A lysine on one helix of the DUF4142 domain-containing protein from Sphingomonas crocodyli marked out this site: the starting nanobody both packed against it and hydrogen-bonded to it through its main chain. Beyond it stretched a largely helical surface rich in alanine.

Target sequence: MSAQTYVMKAGASDLYEKTASQIALESTTNPGVKSFATMMVSDHSQSSAKVKAAAAKSGLTVKPPVLEPKQQSMIAALRATKGPARDALYISQQKAAHQEALALHQSYGKSGTSVPLKTAAGEIVPVVQHHIEILAKMK

Starting nanobody: QVQLQESGGGLVQAGGSLRLSCKASGIIVSDYLMTWYRQAPGKERELVALILGDKTGNTVDSVKGRFTISRDNVQNTVYLEMNNLKPEDTAVYYCNAIAMRGSGLYWGQGTQVTVSS

This is the structural model for those sequences.
């Protein structure tokens, strides 16, 4: 995939993660969900900053991220749920979304053409892997 | 090829009931987040009900106690039971399937529901 496409998809992924986690934080009383969602807001903000800086080094113009259609539907589903049902849906979504994010960053880190963005992708992979390990112990 | 086919719409008087069906092919509905959306004239499409893996569906506050979503795994079909219908429920109703793994996002063509006063 092109450097521009990677930047767009990484930005959309991080925006989804921050948005979903903020919705969970609005309502959750589950300490595990609260701790995880707080980490998601922090870590995916840092990931976005890494990608933005690397895109600048690659000479790319970075536009504000937008959610992809599937991500929009996933956010709508979170907003439509309440209480423990929201927490459960959030964790299910997080498990699926992190597998997709891992594949995105691993693929660009291996086969990407922009050295700064490949480096950023390679630094994000272990962060995403750590999130996946935490999610596997939840429920 | 994935297809979602809605049916069961029509004209009904206020206070009446309808059951919408969403028959799926190319996917197994129990593996997807299945949702119903509606779009009234001049308005944004809004989610009204969803069901995922737990057999119990959820509805939004605007249709509280009046709508029920359910799933029939043998028929590979999702239903929206709509009771005590009101004129403000008039809309095109869409079935939507979101893959929990992978990139699948599918929409049906919609079925019109018209509630007369």
């Amino acid at each position: 995939m092109s450097a521009q496409t990677y930047v767009m998809k990484a930005g959309a992924s991080d925006l989804y993660e921050k948005t979903a986690s903020q919705i969970a934080l609005e309502s959750t009383t589950n300490p595990g969900v609260k701790s995880f969602a707080t980490m998601m807001v922090s870590d995916h903000s840092q990931s976005s900053a890494k990608v933005k800086a690397a895109a600048a080094k690659s000479g790319l113009t970075v536009k504000p991220p937008v959610l992809e259609p599937k991500q929009q539907s996933m956010i709508a589903a979170l907003r439509a749920t309440k209480g423990p049902a929201r927490d459960a849906l959030y964790i299910s979504q997080q498990k699926a979304a992190h597998q997709e994010a891992l594949a995105l960053h691993q693929s660009y880190g291996k086969s990407g053409t922009s050295v700064p963005l490949k480096t950023a992708a390679g630094e994000i992979v272990p962060v995403v892997q750590h999130h996946i390990e935490i999610l596997a112990k939840m429920k | 090829q994935v297809q979602l086919q809605e049916s069961g719409g029509g004209l009904v008087q206020a206070g009446g009931s309808l059951r919408l069906s969403c028959k799926a092919s190319g996917i197994i509905v129990s593996d997807y987040l299945m949702t119903w959306y509606r779009q009234a004239p001049g308005k944004e499409r809004e989610l009204v009900a969803l069901i995922l893996g737990d057999k119990t569906g959820n509805t939004v506050d605007s249709v509280k106690g009046r709508f029920t979503i359910s799933r029939d795994n043998v028929q590979n079909t999702v239903y929206l039971e709509m009771n005590n219908l009101k004129p403000e429920d008039t809309a095109v109703y869409y079935c939507n399937a979101i893959a929990m793994r992978g990139s699948g996002l599918y929409w049906g063509q919609g079925t019109q529901v018209t509630v007369s006063s």

Every structure here was modelled, and every verdict on binding was predicted from those models rather than measured. Numbering runs sequentially along each chain, without an antibody scheme.

The lysine was target Lys70. In the binder's CDR3, Ile98 and Leu105 lay against it and the backbones of Ala99 and Gly102 bonded to it, while Met100 reached target Ser92 and Gln93. Leu33 of CDR1 met target Leu89. Leu50 and Asn58 of CDR2, with framework Leu47 and Val60, covered target Ala76, Ala77, Ala80 and Thr81, and framework Asp61 formed a salt bridge with target Lys82. All substitutions were in the nanobody, each mutant being built on the running best.

The first mutant combined p.Ile98Met, p.Arg101Phe and p.Gly102Ile in CDR3 and was predicted to bind far more weakly. Ile98 had rested on target Lys70 and Ser73, Arg101 had grazed Ala96 and Glu100, and the Gly102 backbone had bonded to Lys70 and Glu100. No reliable pose emerged. Glycine adopts backbone angles that isoleucine resists, so the loop may have been distorted, though any of the substitutions could have contributed.

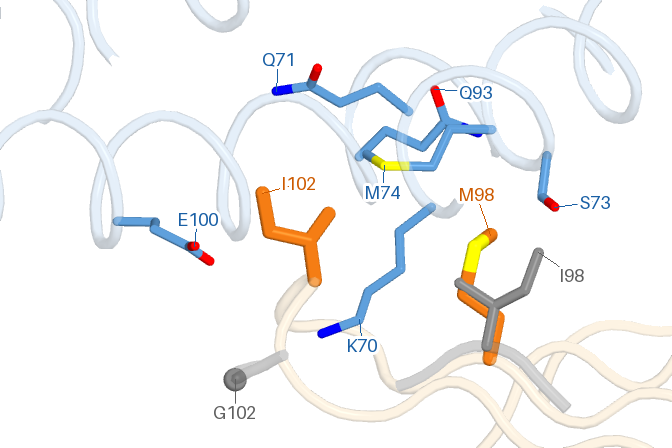
The p.Ile98Met and p.Gly102Ile substitutions near target Lys70, Ser73 and Glu100, with old side chains gray, new ones orange and target residues blue. Only one of the repeated predictions is pictured each time, with dashes for its possible hydrogen bonds; the description keeps to bonds found in a majority of the models.

On its own, p.Ser103Thr in CDR3 ranked worse. Serine had brushed target Lys70 and Glu100, whereas threonine brushed only Lys70. So faint a difference hardly explained the result; perhaps the β-branched side chain suited the loop less well.

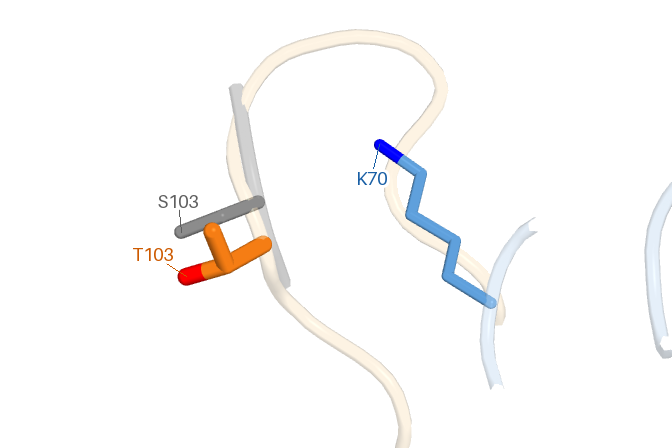
The p.Ser103Thr substitution beside target Lys70.

With p.Leu52Ile in CDR2 and p.Leu105Ile in CDR3, predicted affinity fell sharply. Leu52 had sat at the fringe of target Leu89 and Ser92, and Leu105 against Pro69 and Lys70. The mutant could not be placed with confidence. Both swaps preserved size and hydrophobicity, suggesting that the position of the branch mattered at one site or both.

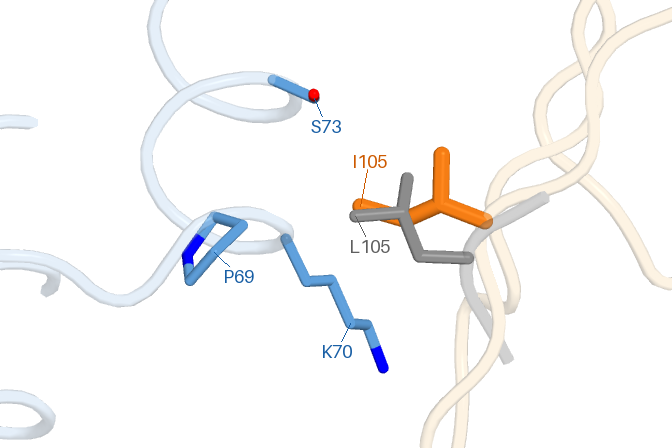
The p.Leu105Ile substitution with target Pro69, Lys70 and Ser73.

The CDR3 pair p.Met100Gln and p.Gly102Arg was predicted to destabilize the complex greatly. Its pose was too uncertain to show what became of the methionine's packing on target Ser92 and Gln93, or of the glycine's hydrogen bonds. Arginine might have paired with target Glu100, but it also brought bulk and positive charge close to Lys70.

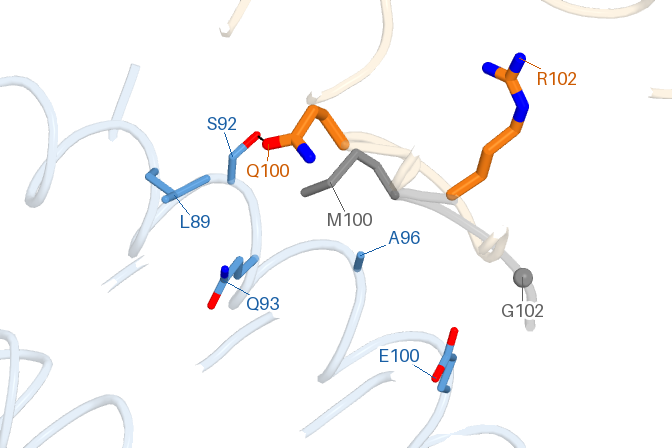
The p.Met100Gln and p.Gly102Arg substitutions near target Ser92, Gln93 and Glu100.

A mutant carrying p.Thr59Pro in CDR2 with p.Gly104Tyr and p.Leu105Glu in CDR3 ranked far worse. Thr59 had only skimmed target Ala80, as Gly104 had Lys70, while Leu105 had leaned on Pro69 and Lys70. Glutamate near a lysine can look attractive, but much of a lysine is hydrocarbon, which leucine may have covered better. Without a dependable pose, I could not separate that from the backbone effects of adding proline and removing glycine.

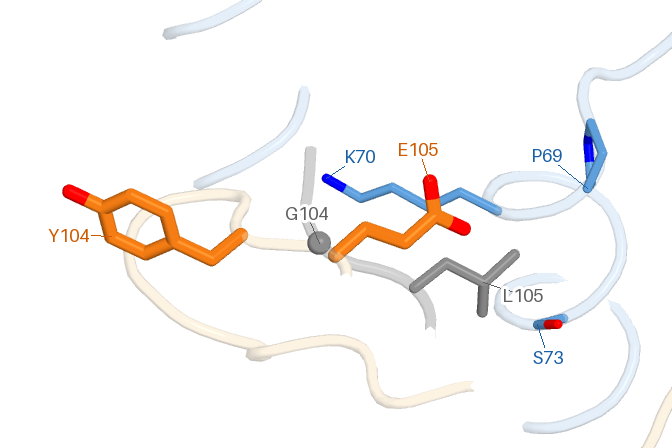
The p.Leu105Glu and p.Gly104Tyr substitutions beside target Pro69, Lys70 and Ser73.

Together, p.Leu52Val in CDR2 and p.Asn96Leu in CDR3 gave a nanobody predicted to bind much worse. Leu52 had made only glancing contact and Asn96 none that persisted, yet no convincing pose remained. The contacts did not account for this, and the cause may have lain within the nanobody.

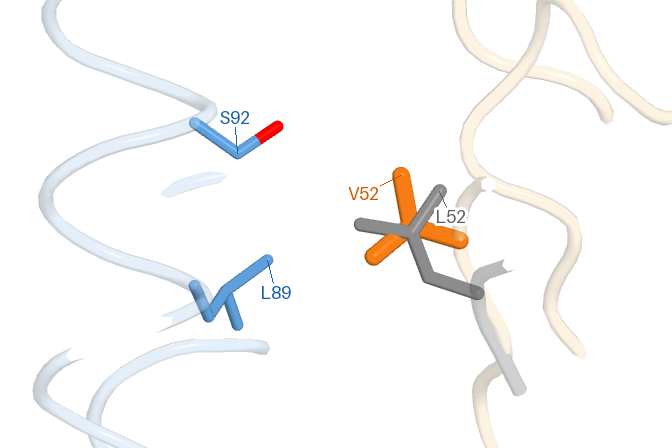
The p.Leu52Val substitution near target Leu89 and Ser92.

Predicted affinity dropped steeply with p.Ile98Tyr, p.Met100Phe and p.Arg101Leu in CDR3. Aromatic rings replaced the side chains that had fitted against target Lys70 and Ser73 on one side and Ser92 and Gln93 on the other, and a charge near Glu100 disappeared. The rings may have been too bulky, but there was no trustworthy pose to confirm it.

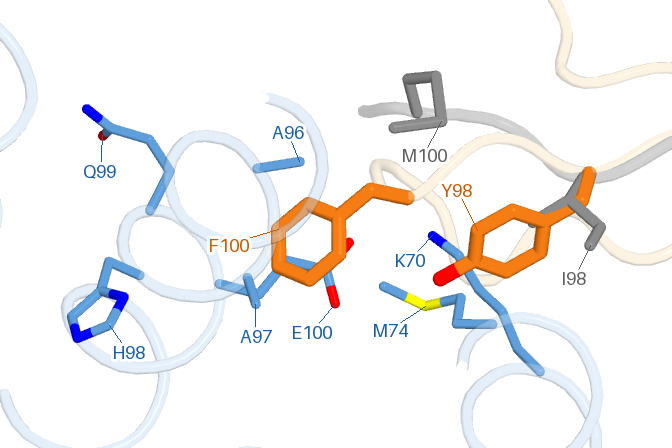
The p.Ile98Tyr and p.Met100Phe substitutions laid onto the earlier design's pose, with target Lys70, Met74, Ala96 and Glu100.

The lone CDR2 substitution p.Leu52Thr ranked far worse. Although the leucine had scarcely reached target Leu89 and Ser92, replacing it was enough to leave the binding mode unresolved. Isoleucine, valine and threonine are all β-branched, and all appeared here in poorly ranked mutants, so I inferred that leucine's shape helped support CDR2.

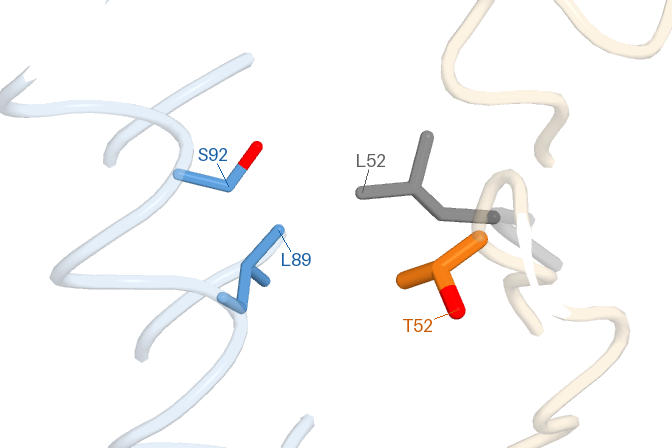
The p.Leu52Thr substitution near target Leu89 and Ser92.

The mutant with p.Thr56Val in CDR2 and p.Ile98Val in CDR3 was predicted to bind more tightly, and it replaced the start as the running best. Thr56 had lacked a stable partner; valine, with a methyl in place of the hydroxyl, settled on nonpolar target Ala88 and Leu89. The shorter Val98 kept Lys70 but let go of Ser73. Binder Asn58 gained a hydrogen bond to the target Ala80 backbone, while Leu47 and Val60 lost their packing on target Ala77 and Ala80, respectively. The new hydrophobic contact was a plausible cause, though neither substitution was tested alone.

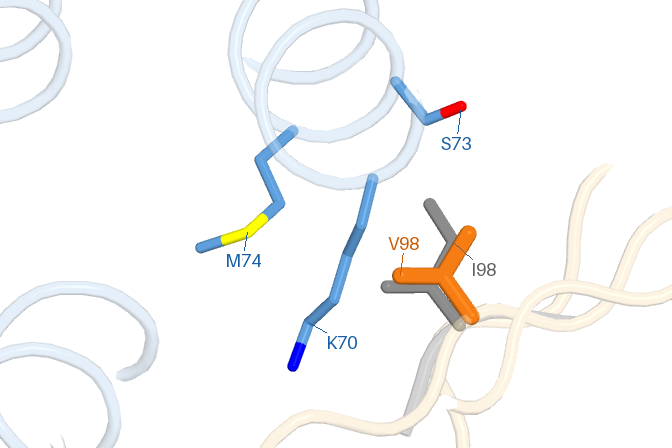
The p.Ile98Val substitution with target Lys70, Ser73 and Met74.

Adding p.Met100Arg, p.Arg101Phe and p.Leu105Tyr in CDR3 was predicted to destabilize the complex severely. In the running best, Met100 had lain along target Ser92, Gln93 and Ala96 with its backbone bonded to Lys70, Arg101 had rested on Ala96 and Gln99, and Leu105 on Pro69. The mutant found no clear pose, perhaps because a relocated charge and two rings disturbed too much of that fit.

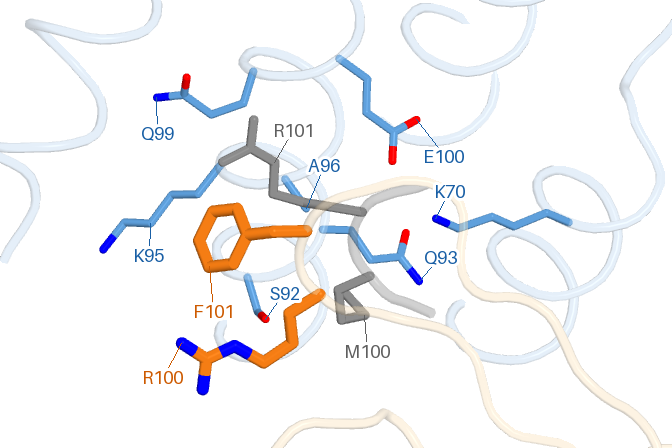
The p.Arg101Phe and p.Met100Arg substitutions among target Ser92, Gln93, Ala96 and Gln99.

Combining p.Asn58Met in CDR2 with p.Ala99Pro and p.Gly102Asn in CDR3 made predicted affinity fall a long way. Met58 lay against target Ala80 and Thr81 but could not supply asparagine's hydrogen bond. Pro99 kept the backbone bond to target Lys70 and added packing, whereas Asn102 held Lys70 but lost Glu100, and binder Arg101 left target Gln99. The missing polar contacts may have outweighed the added packing.

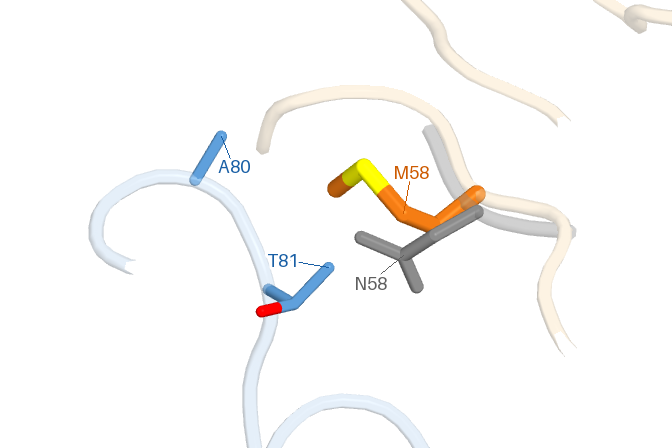
The p.Asn58Met substitution beside target Ala80 and Thr81.

With p.Val98Ser and p.Gly102Lys in CDR3, the nanobody was predicted to bind far more weakly. Serine removed a hydrophobic partner of target Lys70, and lysine put a long, like-charged side chain where glycine had bonded to Lys70 and Glu100. Either could have hurt, and the pose was too doubtful to tell.

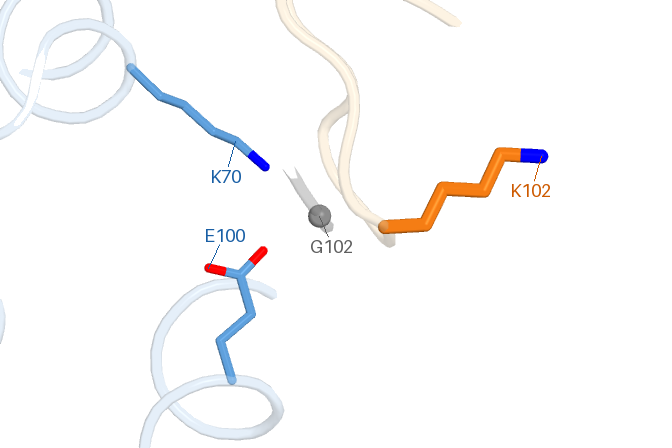
The p.Gly102Lys substitution with target Lys70 and Glu100.

Predicted affinity rose with p.Lys55Ile alone, and this CDR2 substitution was carried forward. Lysine had merely grazed target Ala88, whereas isoleucine packed against it. An alanine methyl offers nothing to a charged group, so a nonpolar side chain beside binder Val56 probably matched the patch better.

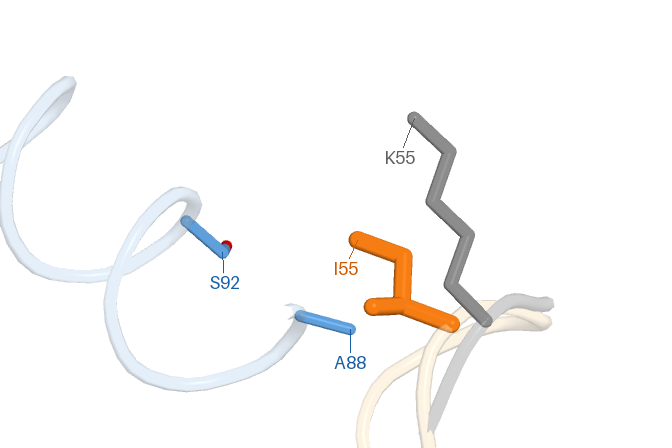
The p.Lys55Ile substitution near target Ala88 and Ser92.

A mutant bearing p.Ser30Asp in CDR1, p.Asn58His in CDR2 and p.Ser103Asp in CDR3 ranked better and became the running best. In the preceding design's model, Asn58 had touched target Thr81 without its earlier bond to the Ala80 backbone; histidine, also a hydrogen-bond donor, made both contacts. Binder Leu47 lost target Ala76. Positions 30 and 103 had no lasting target contact before or after, but their new charges could have acted at a distance, so the credit could not go to histidine alone.

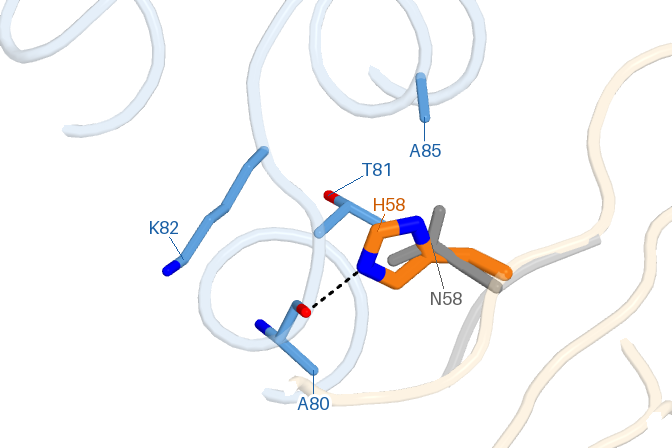
The p.Asn58His substitution with target Ala80, Thr81 and Lys82.

The mutant pairing p.Leu50Met in CDR2 with p.Val98Leu in CDR3 was predicted to bind much worse. Met50 retained target Ala77 and Thr81, Leu98 extended from Lys70 to Ser73 and Met74, and binder Leu33 closed onto target Leu89. These added contacts left the outcome unexplained, although the longer side chains might have crowded the interface.

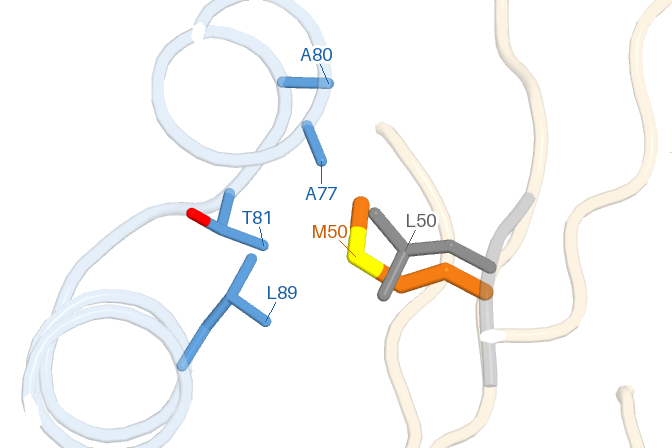
The p.Leu50Met substitution near target Ala77, Ala80 and Thr81.

In CDR1, p.Leu33Tyr ranked far worse. Leucine had lightly touched target Ala77, Leu89 and Gln93; tyrosine pressed against Leu89, Ser92 and Gln93 and hydrogen-bonded to Ser92. Binder Leu47 regained target Ala77, but Val56 lost target Leu89, and Met100 lost target Ser92 and Gln93. The ring seemed to have gained its contacts by displacing its neighbours.

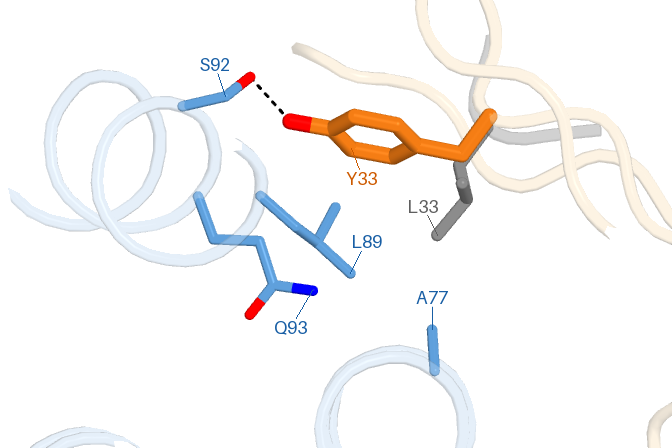
The p.Leu33Tyr substitution among target Ala77, Leu89, Ser92 and Gln93.

The best design overall therefore carried p.Ser30Asp, p.Lys55Ile, p.Thr56Val, p.Asn58His, p.Ile98Val and p.Ser103Asp. It ranked far better than the start, with a confidently predicted interface.

Final nanobody: QVQLQESGGGLVQAGGSLRLSCKASGIIVDDYLMTWYRQAPGKERELVALILGDIVGHTVDSVKGRFTISRDNVQNTVYLEMNNLKPEDTAVYYCNAVAMRGDGLYWGQGTQVTVSS

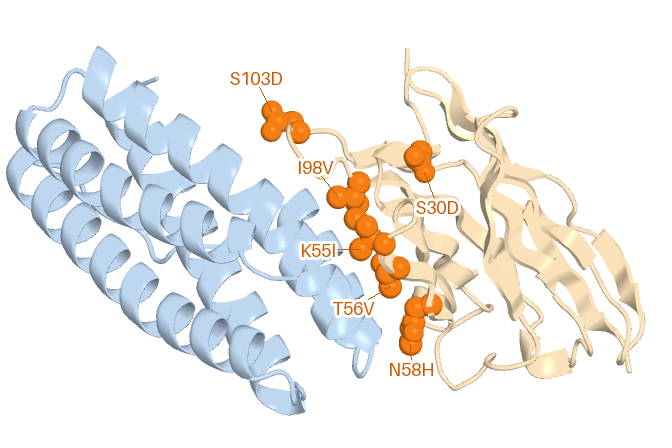
The whole final complex, with the target pale blue, the binder pale orange and side chains that differ from the start as orange spheres.

Against this target, the predictions favored a CDR3 that held target Lys70 through the backbones of Ala99, Met100 and Gly102, with the glycine also bonding to Glu100. Around it they favored aliphatic packing: compact Val98 on target Lys70, Leu105 on Pro69 and flexible Met100 on Ser92 and Gln93, with Arg101 along Ala96 and Gln99. In CDR2 they favored nonpolar side chains at 55 and 56 over target Ala85, Ala88 and Leu89, a hydrogen-bond donor at 58 for the Ala80 backbone, and leucines retained at 50 and 52. Framework Leu47 on target Ala80 and the Asp61 salt bridge to Lys82 completed the interface.

Single substitutions argued against tyrosine at binder position 33 and threonine at 52 or 103. The predictions also disfavored every mutant that replaced Met100, Arg101, Gly102 or Leu105, or put anything but valine or isoleucine at 98, although those changes always came with others. On balance, they favored covering the nonpolar patch around target Ala88 while keeping extra bulk away from Lys70.